Designing a nanobody against transcription elongation factor GreAB

A phenylalanine projecting from a helix is the most distinctive residue of this site on GreAB, a transcription elongation factor from Alteromonadales. Around it lie small alanines, a pair of glutamates and an arginine. All statements about binding here are inferred from computed structures, and nothing has been measured.

Target sequence, possibly a single domain: MKKQPEIIISTADLAELEFQIARIKQPDESIKALEDELARATIVSVKSIPSNVVTIDSQVTFKVSGSGRTFTKTLCLPSCMDKYDDSISIFAPIGSAIIGLSKGQSIEWKIQGVQQSVEIVNVNKNPLR

Starting nanobody: QVQLVESGGGLVQAGGSLRLSCAASGRTDNIVVMGWFRQAPGKEREIVGAIILEVGDTYYADSVRGRVTISRDYAQNTVYLQMNSLKPEDTAVYYCAALLLRDLRRGTEEGAYRYWGQGTQVTVSS

In silico complex, binder last:
Amino acid sequence: MKKQPEIIISTADLAELEFQIARIKQPDESIKALEDELARATIVSVKSIPSNVVTIDSQVTFKVSGSGRTFTKTLCLPSCMDKYDDSISIFAPIGSAIIGLSKGQSIEWKIQGVQQSVEIVNVNKNPLR
Amino acid sequence: QVQLVESGGGLVQAGGSLRLSCAASGRTDNIVVMGWFRQAPGKEREIVGAIILEVGDTYYADSVRGRVTISRDYAQNTVYLQMNSLKPEDTAVYYCAALLLRDLRRGTEEGAYRYWGQGTQVTVSS
Repeated sequence: MKKQPEIIISTADLAELEFQIARIKQPDESIKALEDELARATIVSVKSIPSNVVTIDSQVTFKVSGSGRTFTKTLCLPSCMDKYDDSISIFAPIGSAIIGLSKGQSIEWKIQGVQQSVEIVNVNKNPLR
Repeated sequence: QVQLVESGGGLVQAGGSLRLSCAASGRTDNIVVMGWFRQAPGKEREIVGAIILEVGDTYYADSVRGRVTISRDYAQNTVYLQMNSLKPEDTAVYYCAALLLRDLRRGTEEGAYRYWGQGTQVTVSS
């Protein structure tokens, strides 16, 4: 594969992700990739996280290269899936792939065996928090 | 260079409640998580729960979920463990511990916590 974009993660999101990952007894390929991304992430405080970075509880609009279709989802913890009408788990394949990316960044990503490119089009902070 | 001091332990009857405190002093600026652990006689020390100091989010072990609450003082130097509906199996020495940013990747493992208090005994009588 190729270059991996730099990710930025808050101390709070990192702590939360590590707590949840520790509960996983048999992590799959997606979780192992996430751990590798976290190992090389730039870590900042919650107050210092840029508004255009994908975080837990942020609403993200992203574009998938093959179809050109865009999607808008709010990343959340698996335990909070009913928190938003458009919730998607941070540990779903797309959720784990885009956490920490900034608006305008793209990542190469395999979904259901098919290689695709995913671009972050927009990021909105949690309007209800 | 961080000192943690627990207080509030003691004897309580089953079904009762108890609140533990953990006061932190020293160079606390690098602490990102405060954890509560316990060790019953003859058992390994286990996590009870943790709080992410910057945002107040909490994590609880399944064995105590619904019965404990971790909170912090507004001044951010004291963390509390409120325990309700206590059972004899909750009898243990309870410790608070501090996790630094560099160790965050392993926040449920006791080996990742850099600083520890002396512990406070909680005894739940039937």

Numbering runs sequentially along each chain and follows no antibody scheme. At the start, the binder's V33, A50, I52, Y59 and T108 surround that phenylalanine, the target's F19. In CDR2, the binder's E54 hydrogen bonds to the target's T11 and V46 backbone, while in CDR3, L104 rests on the target's L14 and A15. Each variant is made from, and compared with, the best design so far, called the template.

1. Introducing R105E into the binder leaves its predicted affinity about unchanged. In CDR3, R105 forms a salt bridge with the target's E18, hydrogen bonds to the E35 backbone and lies against L14, L38 and A39. Glutamate gives these up and only grazes E18. New contacts elsewhere, including a hydrogen bond from the binder's Y59 to the target's E16, may compensate, although bonds to the target's R23 are also lost. The template stays.

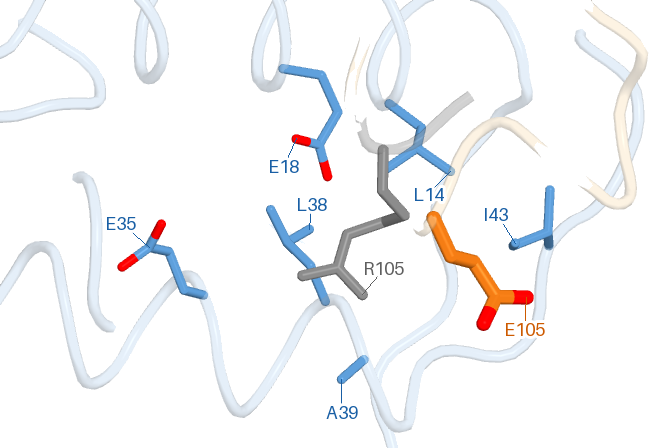
R105E near the target's L14, E18, L38 and A39, with the old side chain gray, the new one orange and target residues blue. In every panel, a dashed line is a polar contact in that particular model; the text goes by what most predictions agree on, which may be fewer bonds.

2. Should D57N be made, recognition of the target is expected to continue much as before. In CDR2, D57 sits close to the like charge of the target's E16. Asparagine removes that charge but makes little contact, so the repulsion probably costs little. D57 is retained.

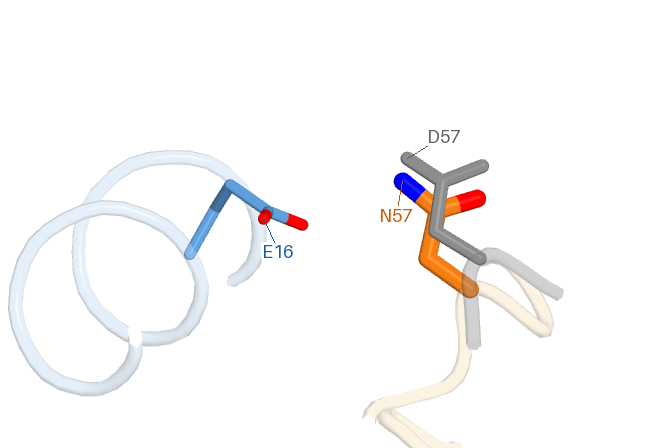
D57N beside the target's E16.

3. For the L104Y/Y113N variant, predicted binding deteriorates sharply. Both positions are in CDR3, where L104 covers the target's L14 and A15 and Y113 only brushes F19. The variant has no reliable modelled pose. Tyrosine may be too bulky for the leucine's place, or the loop may need Y113, but the pair cannot tell us which. Neither edit is kept.

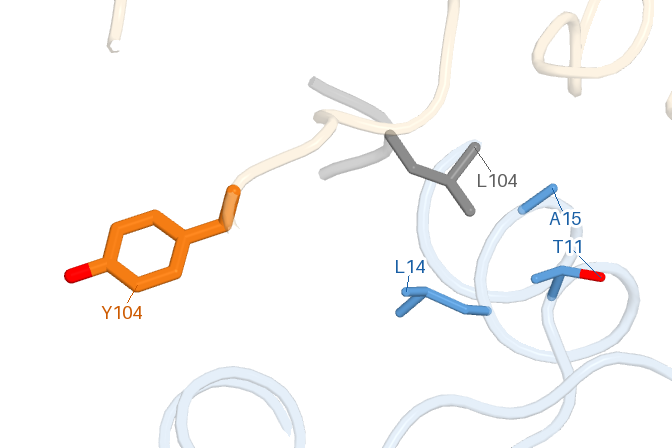
L104Y overlaid on the template's pose, with the target's T11, L14 and A15.

4. Scoring Y59F suggests essentially unchanged predicted binding. With or without its hydroxyl, this CDR2 ring lies against the target's F19 and R23, so the hydroxyl appears dispensable. The binder's R105 loses touch with the target's L38 at no evident cost, and the template stays.

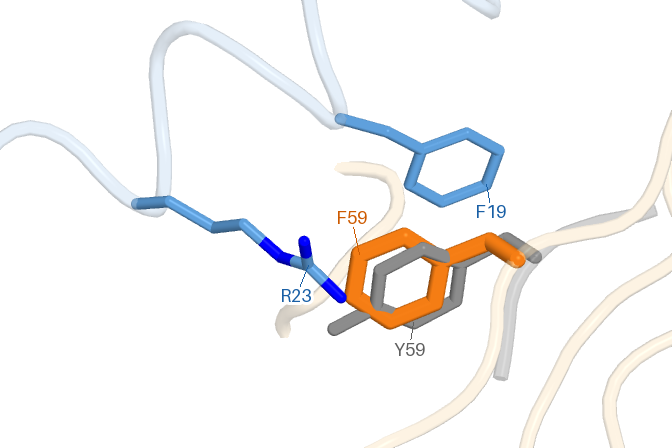
Y59F with the target's F19 and R23.

5. Judged against the template, the R105F variant's predicted hold on the target is far looser. The arginine's bonds to the target's E18 and E35 cannot form, and the complex cannot be modelled with confidence. Since glutamate is tolerated here, lost positive charge is an insufficient explanation. A rigid ring may fit poorly where a flexible polar chain can adjust. R105 is retained.

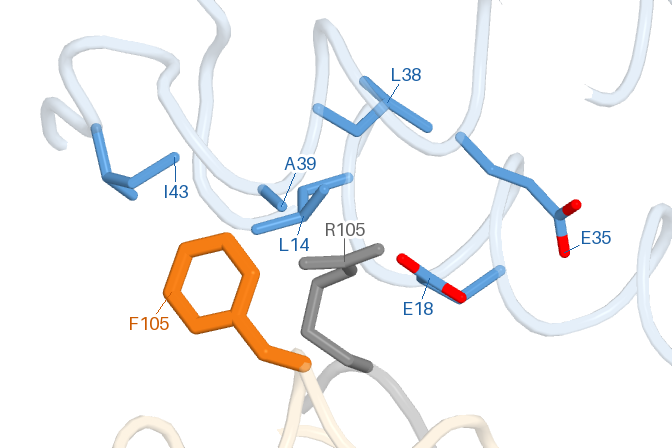
R105F among the target's L14, E18, E35, L38 and A39.

6. In the modelled complex, the V55I variant is predicted to bind about as favorably as the template. Valine in this CDR2 position touches the target's A12, and isoleucine does the same. The extra carbon finds no new partner, and the template is unchanged.

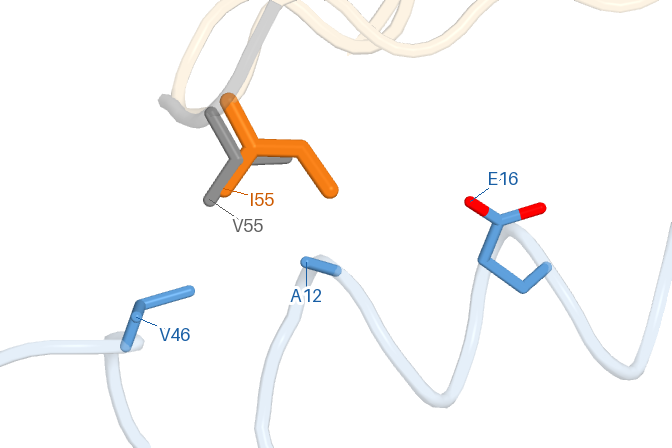
V55I near the target's A12, E16 and V46.

7. Introducing Y113K into the binder greatly decreases its predicted affinity. Y113 has only marginal contact with the target's F19, yet with lysine no dependable pose emerges, so the contacts do not explain the loss. The ring may support the shape of CDR3, which would also fit variant 3 and means L104Y cannot be assigned the blame there. Y113 stays.

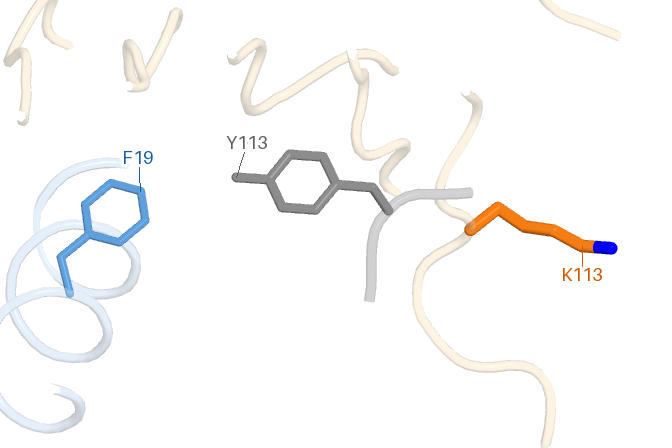
Y113K overlaid on the template's pose, with the target's F19.

8. Should V55I/Y59M be made, recognition of the target is predicted to improve. I55 now reaches the target's V46 as well as A12, and M59 lies against E16 and F19, where tyrosine met F19 and R23. The binder's framework I47 comes onto F19 as V33 and I52 leave it, and Y60 loses its backbone bond to the target's R23. The binder's R105 gains hydrogen bonds to the target's backbone at A39 and A41. Flexible methionine may let the surfaces settle differently. V55I alone was neutral, which points to Y59M or the combination, but Y59M is never tested alone. This variant becomes the template.

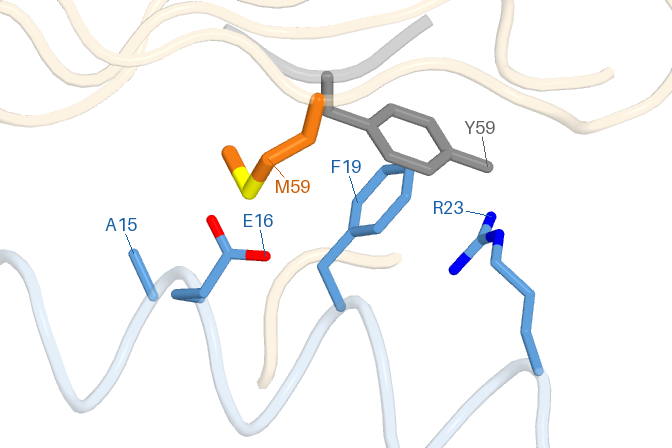
Y59M with the target's A15, E16, F19 and R23.

9. For the R105V variant, predicted binding deteriorates. In the new template, R105 reaches the target's backbone at A39 and A41 and leans on I43. Valine is short, has no side-chain hydrogen bond donor and only skims the area. The binder's T108 also loses its bond to the target's F19 backbone. Taken with the earlier glutamate and phenylalanine, this suggests that the position prefers a flexible polar side chain. R105 stays.

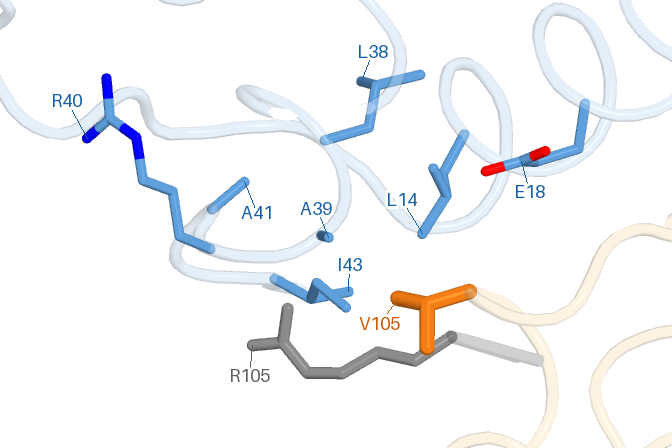
R105V near the target's E18, L38, A39, A41 and I43.

10. Scoring V33L/M59V suggests much poorer predicted binding. In CDR1, V33 is barely within reach of the target's A15, while M59 covers E16 and F19. No trustworthy pose is found for the variant. Valine may lack the reach that tyrosine, phenylalanine and methionine share at 59, or leucine may crowd position 33. The effects cannot be separated, and both edits are dropped.

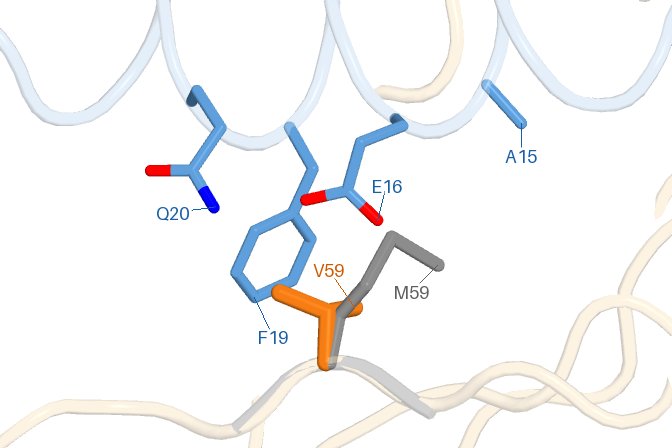
M59V overlaid on the template's pose, with the target's A15, E16, F19 and Q20.

11. Judged against the template, the G107A variant's predicted hold is far looser. G107, in CDR3, makes only glancing contact with the target's E18, yet adding a methyl group leaves the binder without a convincing pose. The contacts offer no explanation. Glycine permits backbone angles that other residues disfavor, and the loop may rely on them. G107 is retained.

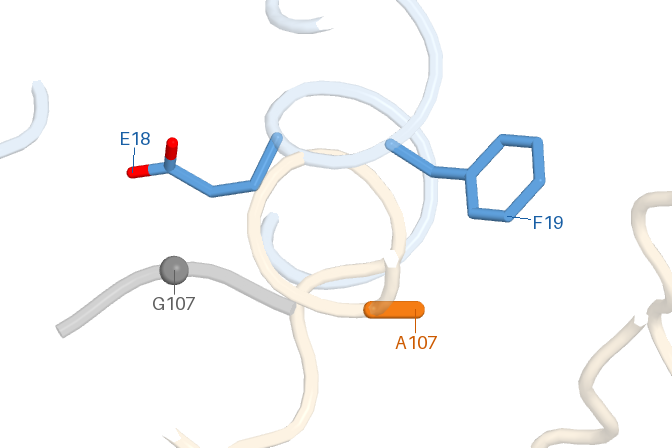
G107A overlaid on the template's pose, with the target's E18 and F19.

12. In the modelled complex, the L101I/G107Y variant is predicted to bind less favorably than the template. Both CDR3 positions previously made only faint contacts. Now I101 meets the target's T11 and Y107 meets F19, but the pose shifts. The binder's I47 leaves F19, M59 leaves E16, and R105 trades its bond to the A39 backbone for bonds to E18 and E35. The loss is smaller than with G107A, so bulk alone is unlikely to be the problem at 107. New contacts may partly offset a disturbed loop, though neither edit is isolated. The template stays.

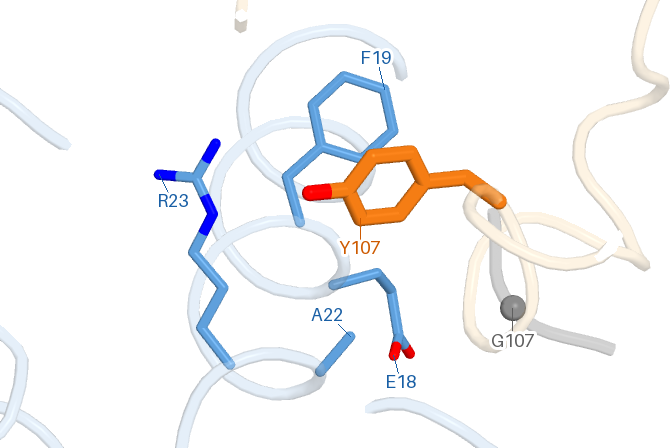
G107Y with the template laid onto the variant's pose, showing the target's E18, F19, A22 and R23.

13. Introducing I55L into the binder greatly decreases its predicted affinity. I55 fits against the target's A12 and V46, whereas its isomer leucine yields no credible pose. Valine and isoleucine both branch at the beta carbon and both are tolerated, so shape probably matters here beyond hydrophobicity. I55 stays.

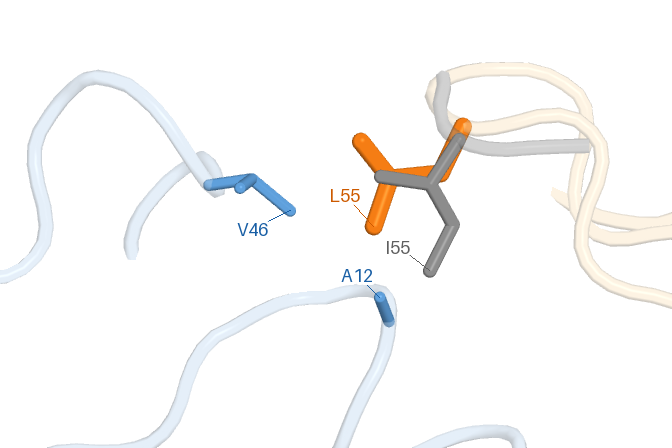
I55L with the target's A12 and V46.

14. Should I52V/G107A be made, recognition of the target is expected to deteriorate severely. In CDR2, I52 covers the target's A12 and A15, and G107 lies at the edge of E18. Again the binder cannot be placed with confidence. G107A alone does as much damage, so we learn little about shortening I52. Neither edit is kept.

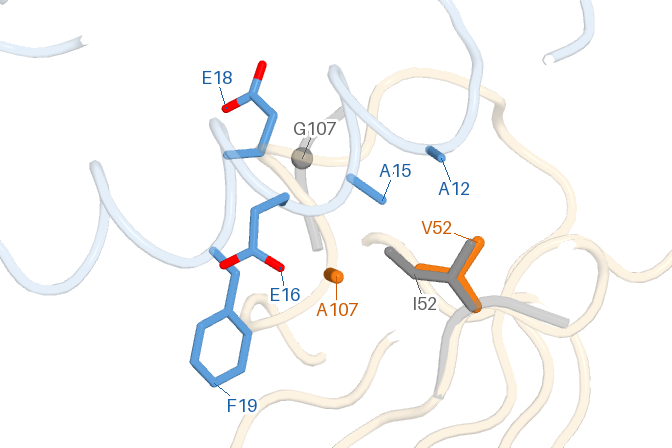
I52V/G107A overlaid on the template's pose, with the target's A12, A15, E16, E18 and F19.

15. For the T108V variant, predicted binding improves. In CDR3, T108 touches the target's A15 and hydrogen bonds to the F19 backbone. Valine has nearly the same shape, with a methyl replacing the hydroxyl. It gives up that bond but nestles against A15, E18 and F19, and the broader nonpolar contact probably outweighs the loss. This variant becomes the template.

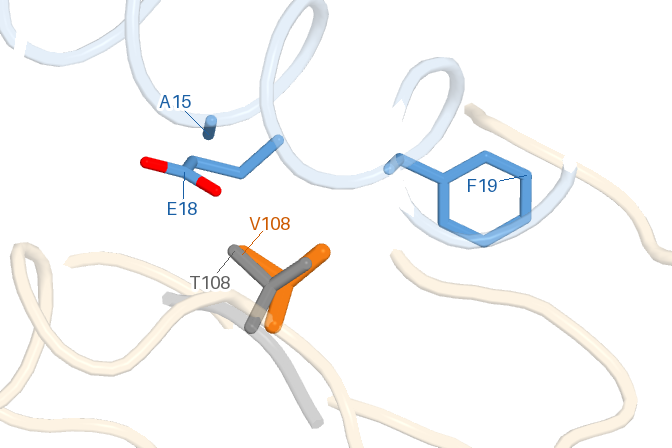
T108V with the target's A15, E18 and F19.

The best design overall carries V55I/Y59M/T108V. It is predicted to bind far better than the starting nanobody, although its modelled interface is only moderately confident.

Final nanobody: QVQLVESGGGLVQAGGSLRLSCAASGRTDNIVVMGWFRQAPGKEREIVGAIILEIGDTMYADSVRGRVTISRDYAQNTVYLQMNSLKPEDTAVYYCAALLLRDLRRGVEEGAYRYWGQGTQVTVSS

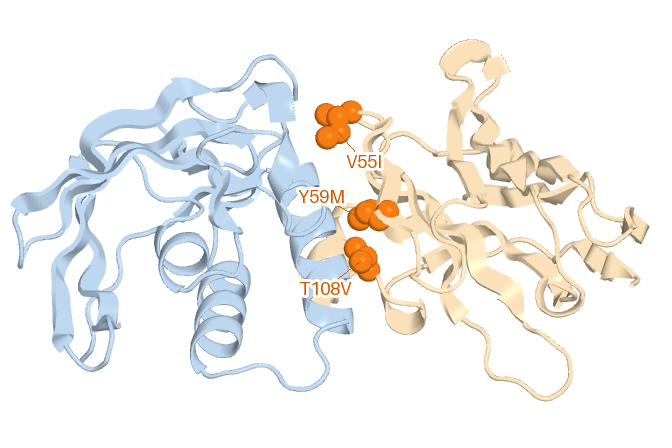
The final complex, with the target pale blue, the binder pale orange and the side chains that differ from the start as orange spheres.

What does this target want? The predictions favor nonpolar cover for the helix face around its A15 and F19, supplied by the binder's I47, I52, M59, L104 and V108. Valine is preferred to threonine at 108. Methionine at 59 does well alongside I55, whose beta-branched side chain suits the target's A12 and V46.

Polar contacts border this patch. The binder's R105 reaches the target's backbone at L38, A39 and A41, and a flexible polar residue seems best there. The binder's E54 bonds to the target's T11 and the V46 and K47 backbone, while its D57 and E109 pair with the target's R129 and R23. E54 and E109 are never varied, so their importance is untested.

The predictions also favor keeping the binder's G107 and Y113, despite their slight contacts. They argue against leucine at 55, phenylalanine or valine at 105, and the V33L/M59V pair.